# Fitting a nanobody to a DUF3990 domain

The site on this DUF3990 domain-containing protein, from the Bacillus cereus group, posed a problem of mixed chemistry. Nonpolar side chains lay among arginines and acidic residues, so a binder had to cover a greasy surface without leaving the nearby charges stripped of water and unpaired. All structures and outcomes here were computed rather than measured, so every effect on binding is a prediction.

Target sequence: MKINLYHRASKEKAESIMKNGFRLPDESGRWGKGIYFATTDNWQISSFGDTVIKAVVDSSDILSRKYELIARDYDLDLEEPEGYTHMDEFVTRILRYKGIAIDYENNEYEDIEVCIYDTSVLLGIQILSCG

Starting nanobody (VHH): EVQLVESGGGLVQPGGSLTLSCAASGFTISPVAMAWYRQAPGKKRELVAGVNFDGDTLYMDSVKGRFTISRDNAKNSVYLQMNSLRAEDTAVYYCAAFLVNRRPELNEYWGQGTLVTVSS

This is the structural model for those sequences.
Amino acid sequence: MKINLYHRASKEKAESIMKNGFRLPDESGRWGKGIYFATTDNWQISSFGDTVIKAVVDSSDILSRKYELIARDYDLDLEEPEGYTHMDEFVTRILRYKGIAIDYENNEYEDIEVCIYDTSVLLGIQILSCG
Amino acid sequence: EVQLVESGGGLVQPGGSLTLSCAASGFTISPVAMAWYRQAPGKKRELVAGVNFDGDTLYMDSVKGRFTISRDNAKNSVYLQMNSLRAEDTAVYYCAAFLVNRRPELNEYWGQGTLVTVSS
Repeated sequence: MKINLYHRASKEKAESIMKNGFRLPDESGRWGKGIYFATTDNWQISSFGDTVIKAVVDSSDILSRKYELIARDYDLDLEEPEGYTHMDEFVTRILRYKGIAIDYENNEYEDIEVCIYDTSVLLGIQILSCG
Repeated sequence: EVQLVESGGGLVQPGGSLTLSCAASGFTISPVAMAWYRQAPGKKRELVAGVNFDGDTLYMDSVKGRFTISRDNAKNSVYLQMNSLRAEDTAVYYCAAFLVNRRPELNEYWGQGTLVTVSS
């Protein structure tokens, strides 16, 4: 099943992504070293820029988890989630997924965060006309 | 009915060793990812080690070089060999199974745990 992913960036960064593709970061985010997306184009991510990039991924490549289950099972410091989580390594090496989708149960925005650990699964990358 | 039963916990002195066992019933572990977690008093549960179905392993930094996870598919069991034990290893240890062949959702099963106490 194909699902839509949305990423916001500055115009300059978005143009670089279109030219060079997404590049995995050197620093870990909340769920590990990966590219962070939302499944809706919501205002909560607007602080990263006004340019919206859309991609498509097959849901079979993505582990889906509710936030409270992950927070229960891992000692997470959501403000500084480095060093101790190993979420990216566990998900990719042990569970054999290419990304993880976190359902925060935020009903106001239906906000699902997706972290992609392998950029080769991202298809149909395009800049949307409105920011 | 799926069941995971841990055993082998107990009291041990610092520097000592223990082997934990996890016996699975109601499913075969051969295509399944397995892991050990632990929960110290007053703390959240944390991953200790994992092993996928083809034998690839992952260890948390705090246990690398001291702990070894292994699987024995013929006995439908997973083990955690714990060496050079320290006081901070004191916890209830849980076995977990992840049925990853049912994407995108993960079916997970947990045992009831076995207590390991490291104390002089």

Numbering is sequential along each chain and follows no antibody scheme. In the starting model, the nanobody used both its framework and its CDR loops to cover target Phe90, Ile94 and Leu95, with target Arg65, Asp73, Arg93 and Arg96 close by. Each step was compared with the parent sequence, meaning the best design up to that point, and every change was made in the binder.

## 1. p.Phe53Thr

With p.Phe53Thr in place, the binder was predicted to match the parent sequence. Phe53 in CDR2 had only grazed target Arg96, whereas threonine formed a hydrogen bond to it. The new bond brought no clear benefit, and the change was not kept.

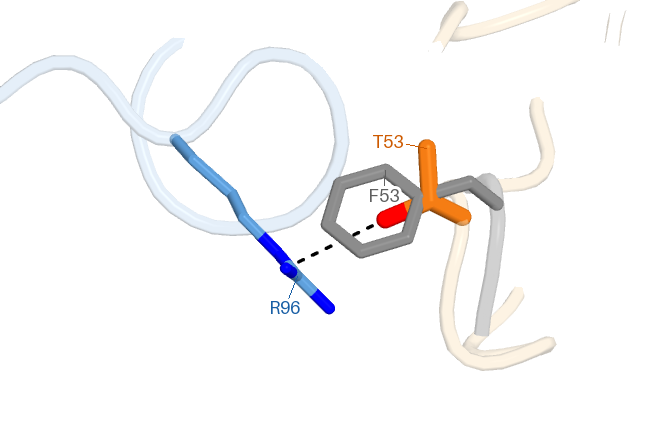
The p.Phe53Thr change, with the old side chain in gray, the new one in orange and target Arg96 in blue. The close-ups each come from a single predicted structure, whose polar contacts are dashed; only those that persist from model to model count as bonds in the text.

## 2. p.Asn52Met

For p.Asn52Met, the computed call was far worse. Asn52 in CDR2 had hydrogen-bonded to the backbone of target Arg93 and rested against target Ile94. With methionine there, the binder could not be placed reliably, perhaps because a longer, nonpolar side chain could not fill that short polar role.

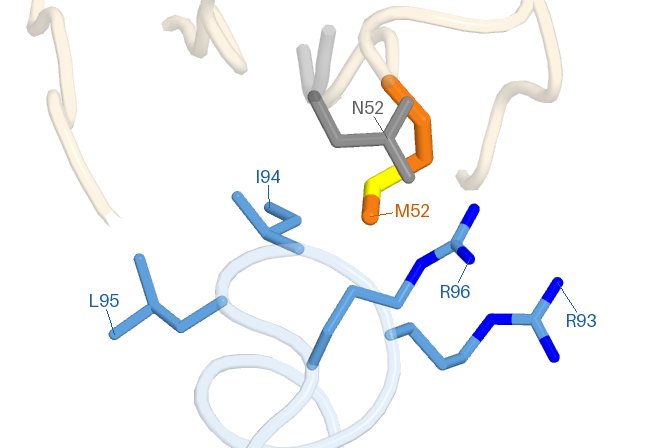
The p.Asn52Met change beside target Arg93, Ile94, Leu95 and Arg96.

## 3. p.Glu108Met

The change p.Glu108Met rendered the binder far less potent in the prediction. Glu108 in CDR3 had formed a salt bridge with target Arg65, although it also lay near the like charge of target Asp73. The methionine variant had no dependable pose, suggesting that the carboxylate was worth more than any relief from repulsion.

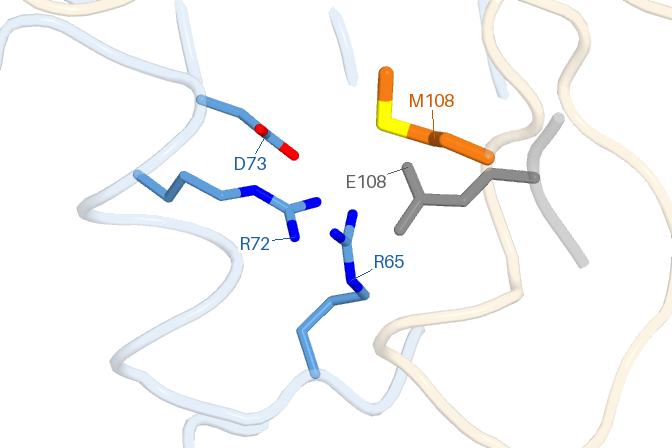
The p.Glu108Met variant laid onto the parent pose, with target Arg65, Arg72 and Asp73.

## 4. p.Thr57Val

The p.Thr57Val variant was predicted to be about as good a binder as the parent sequence. This CDR2 position hydrogen-bonded to target Arg93 through its backbone, and the similarly shaped valine preserved that bond. The hydroxyl appeared dispensable, but with nothing gained, threonine stayed.

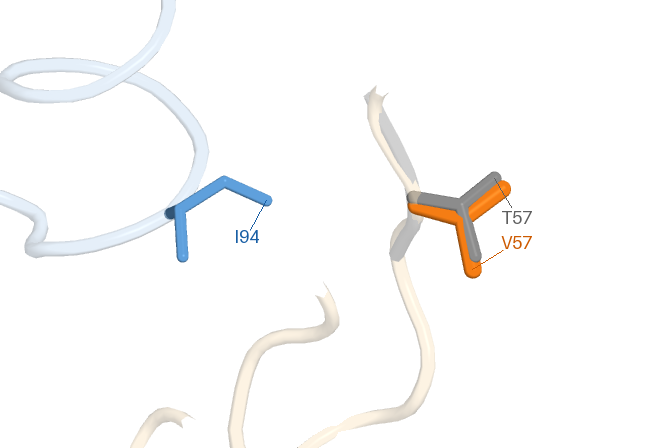
The p.Thr57Val change beside target Ile94.

## 5. p.Phe98Pro

For the p.Phe98Pro variant, the modelled strength of binding shrank. Phe98 in CDR3 had lain against target Phe90 and Leu95. Proline made no consistent contact, and the binder adopted a different pose. Both the loss of the aromatic ring and proline's constraint on the backbone may have contributed.

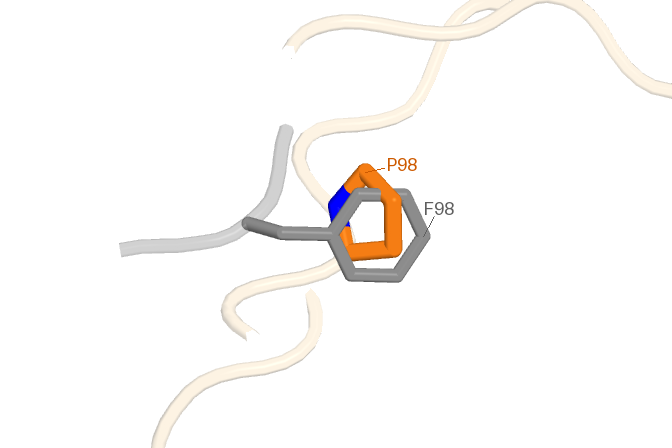
The p.Phe98Pro change, with the old binder laid onto the new pose.

## 6. p.Asn52Tyr

When the binder was modified by p.Asn52Tyr, its predicted affinity fell. No trustworthy pose emerged to replace the one in which asparagine met the backbone of target Arg93 and touched Ile94. Tyrosine cost less than methionine despite its bulk, so size alone did not explain the results, though both pointed to a preference for the small amide.

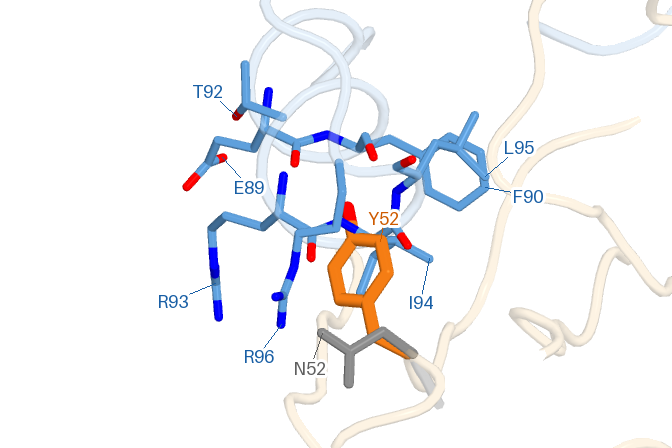
The p.Asn52Tyr variant laid onto the parent pose, with target residues including Phe90, Arg93 and Ile94.

## 7. p.Leu106Trp

With p.Leu106Trp in place, the binder was predicted to underperform the parent sequence. Leu106 in CDR3 had nestled against target Leu63 and Arg65, whereas the indole found no stable contact, probably being too large for that spot. Binder Tyr37 now touched target Tyr74, and binder Gln39 hydrogen-bonded to target Asp75, but these gains did not compensate.

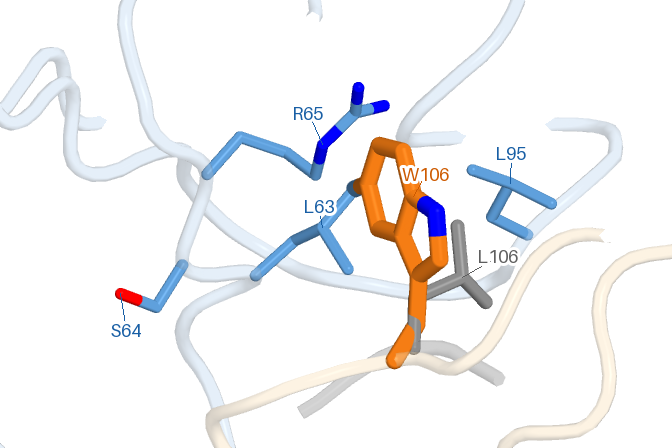
The p.Leu106Trp change beside target Leu63, Ser64, Arg65 and Leu95.

## 8. p.Pro104Gly

For p.Pro104Gly, the computed call was better, and the variant became the parent sequence. Position 104 in CDR3 kept its main-chain hydrogen bond with the backbone of target Ser64. The gains came elsewhere: binder Tyr37 met target Tyr74, binder Lys44 formed a salt bridge with target Glu82, and binder Leu58 leaned on target Arg93. The freedom of glycine may have let the loop keep its hold while the rest of the nanobody settled.

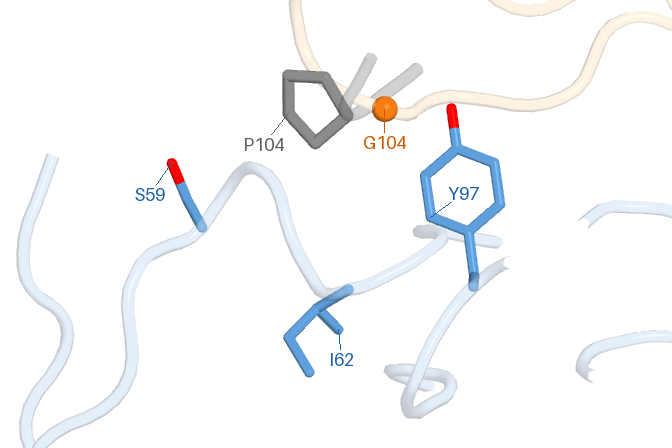
The p.Pro104Gly change beside target Ser59, Ile62 and Tyr97.

## 9. p.Asp56Tyr

The change p.Asp56Tyr made the binder far less potent in the model. Asp56 in CDR2, initially paired with target Arg93, formed a salt bridge with target Arg96 in the current parent sequence. The tyrosine variant could not be positioned with confidence, plausibly because a bulky neutral ring was a poor substitute for an acid beside these arginines.

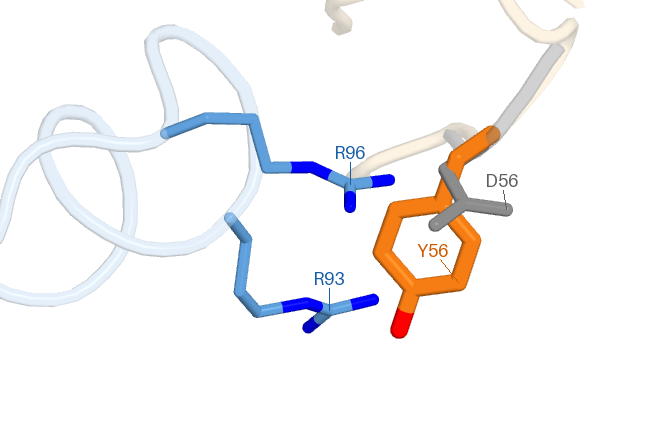
The p.Asp56Tyr variant laid onto the parent pose, with target Arg93 and Arg96.

## 10. p.Met34Leu

The p.Met34Leu variant was expected to bind about as well as the parent sequence. Neither side chain at this CDR1 position made a lasting contact with the target. The exchange of one hydrophobic residue for another seemed tolerated, and methionine was retained.

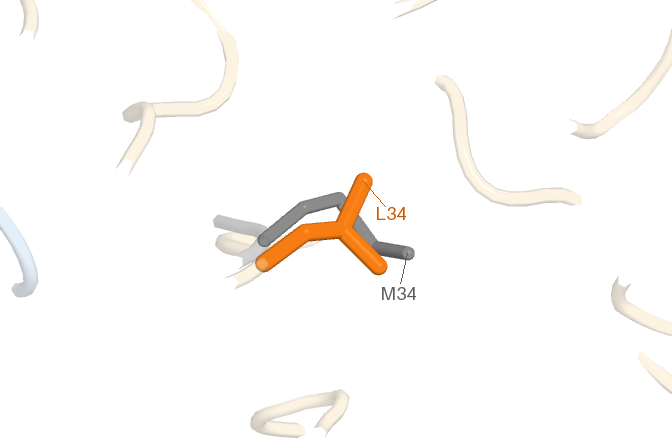
The p.Met34Leu change in close-up, with no target residue near enough to be drawn.

## 11. p.Phe98Ile

For the p.Phe98Ile variant, predicted binding weakened. Isoleucine still reached target Phe90 and Leu95, but binder Ala35 and Leu58 both lost their contacts with target Phe90. The flat ring may therefore have supported the surrounding packing in a way that a smaller, branched side chain could not.

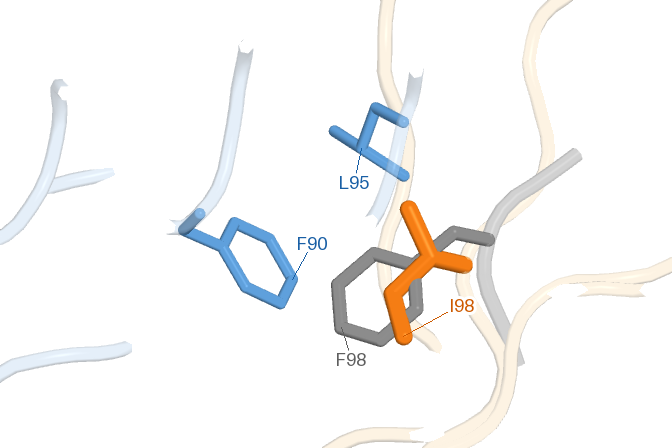
The p.Phe98Ile change beside target Phe90 and Leu95.

## 12. p.Phe53Thr

When p.Phe53Thr was introduced again, now alongside Gly104, predicted affinity rose, and the change was carried forward. Neither phenylalanine nor threonine held a consistent target contact in this background, so the contacts did not explain the gain. The same change had been neutral in step 1, suggesting that its value depended on the rest of the binder.

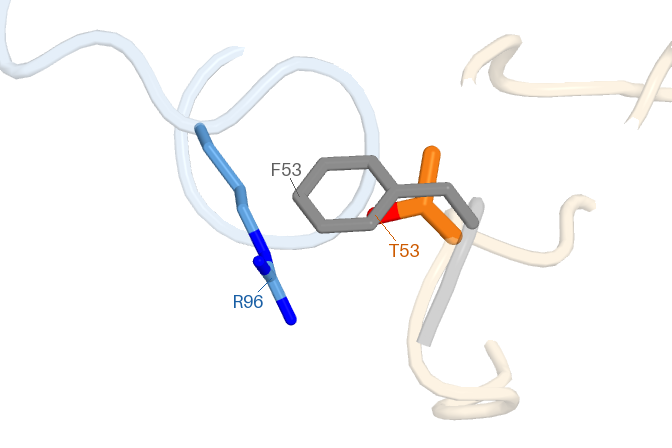
The p.Phe53Thr change beside target Arg96.

## 13. p.Phe98Trp

With p.Phe98Trp in place, the binder was predicted to fall far short of the parent sequence. Tryptophan kept the contacts with target Phe90 and Leu95, but binder Leu106 came away from target Arg65, perhaps because the larger ring disturbed the seating of CDR3. Together with proline and isoleucine, this suggested that position 98 needed a particular shape as well as hydrophobicity.

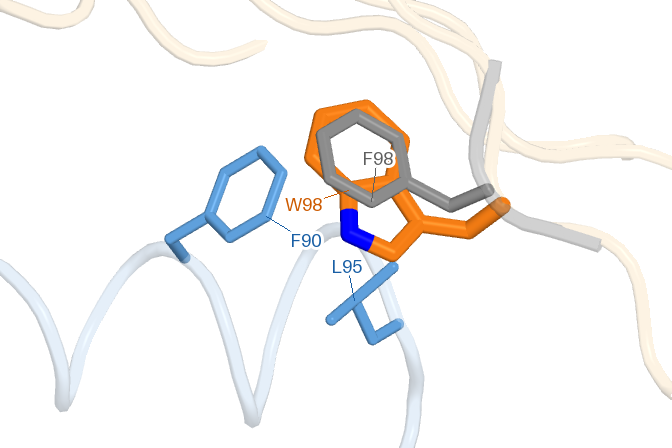
The p.Phe98Trp change beside target Phe90 and Leu95.

## 14. p.Asp54Met

The computed verdict on p.Asp54Met was far worse. Asp54 in CDR2 had formed a salt bridge with target Arg96, which methionine merely brushed. The pose shifted, and binder Tyr37, Gln39 and Lys44 lost their polar links to target Tyr74, Asp75 and Glu82, respectively. The charge pair thus appeared to help orient the whole nanobody.

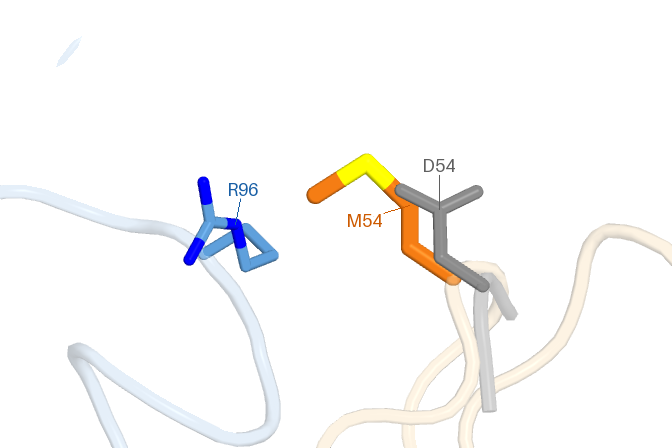
The p.Asp54Met change beside target Arg96.

## 15. p.Glu108Lys

The change p.Glu108Lys left the binder less potent in the prediction. Lysine gave up the salt bridge with target Arg65, instead lying against target Asp73 and hydrogen-bonding to its backbone. Binder Thr53 gained a hydrogen bond to target Arg96 and binder Asp56 a salt bridge with target Arg93, but the same framework links were lost as in step 14. The alternative contact with target Asp73 may explain why reversing the charge cost less than methionine had, although the parent sequences differed.

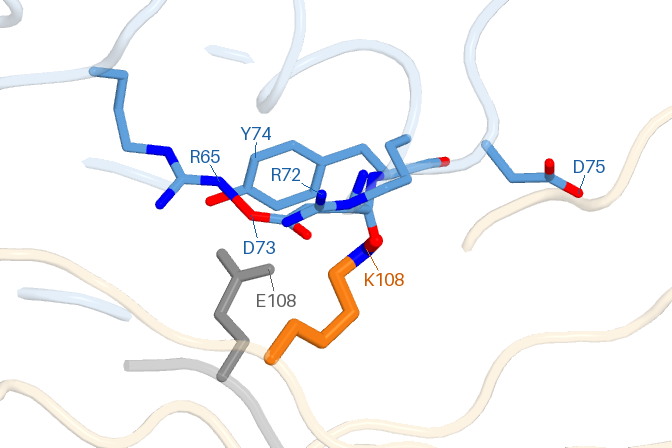
The p.Glu108Lys change beside target Arg65, Arg72, Asp73, Tyr74 and Asp75.

## 16. p.Leu106Ile

The p.Leu106Ile variant was predicted to be a worse binder than the parent sequence. Isoleucine kept the contacts with target Leu63 and Arg65 and added one with Leu95. At target Asp73, binder Arg45 gained a contact while binder Trp110 lost its hydrogen bond. These exchanges did not clearly explain the decline, though branching nearer the backbone may have altered how CDR3 sat.

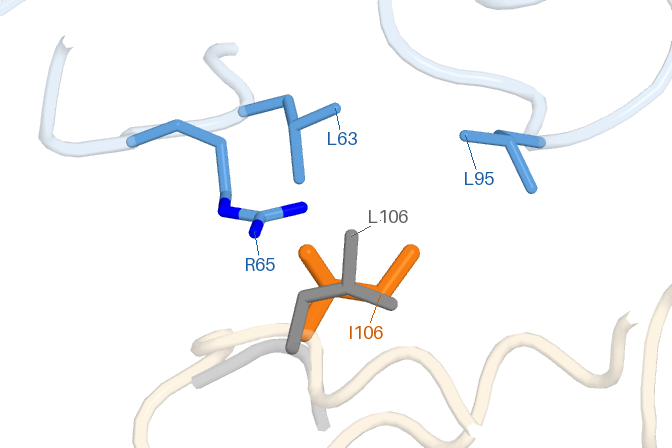
The p.Leu106Ile change beside target Leu63, Arg65 and Leu95.

## 17. p.Val32Tyr

For the p.Val32Tyr variant, the modelled strength of binding grew, and the change was kept. Neither residue at this CDR1 position engaged the target steadily. Binder Leu106 gained a contact with target Leu95 as binder Phe98 lost it, and binder Leu58 left target Phe90. An indirect effect on the loops was possible, but the contacts offered no clear explanation.

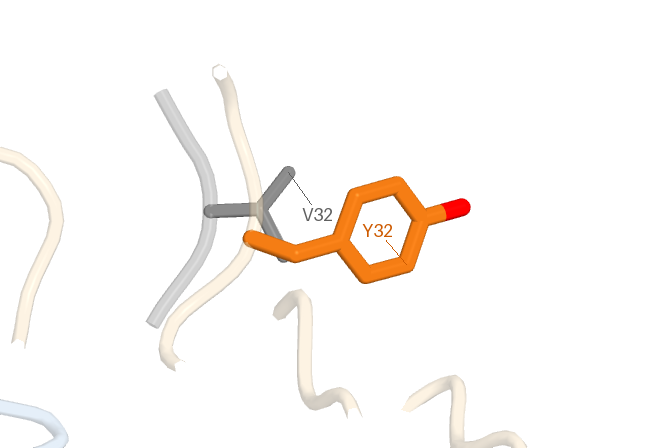
The p.Val32Tyr change in close-up, with no target residue near enough to be drawn.

## The resulting design and the target's preferences

The best design carried p.Val32Tyr + p.Phe53Thr + p.Pro104Gly. It was predicted to bind far better than the start, and its interface was modelled with confidence.

Final nanobody: EVQLVESGGGLVQPGGSLTLSCAASGFTISPYAMAWYRQAPGKKRELVAGVNTDGDTLYMDSVKGRFTISRDNAKNSVYLQMNSLRAEDTAVYYCAAFLVNRRGELNEYWGQGTLVTVSS

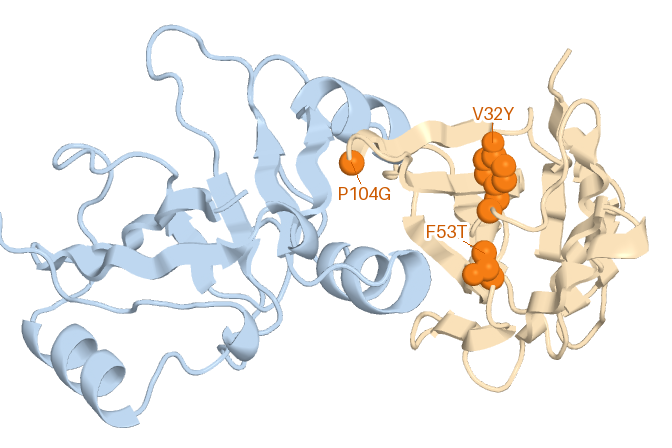
The whole final complex, with the target in pale blue, the binder in pale orange and the side chains that differ from the start as orange spheres.

The predictions favored a closely fitted hydrophobic center. In the final model, binder Leu47 and Phe98 covered target Phe90, binder Asn52 and Leu58 met target Ile94, binder Val100 lay on target Leu63 and Tyr97, and binder Leu106 rested on target Arg65 and Leu95. Phenylalanine at 98, leucine at 106 and the small polar asparagine at 52 outranked every replacement tried.

Around that center, they favored acids facing the target's arginines. Binder Asp56 paired with target Arg96, and binder Glu108 with target Arg65 and Arg72. Aspartate was also preferred at binder position 54, although its salt bridge was not among the final contacts. The framework extended the interface, with binder Tyr37, Gln39, Lys44 and Trp110 engaging target Tyr74, Asp75, Glu82 and Asp73, respectively, though none of these positions was varied.

The predictions disfavored removing or reversing those acidic charges, enlarging binder position 52, and reshaping 98 or 106, even by a change as conservative as leucine to isoleucine. They favored keeping those side chains and adjusting the loops around them, with tyrosine at 32, glycine at 104 and, once that glycine was present, threonine at 53.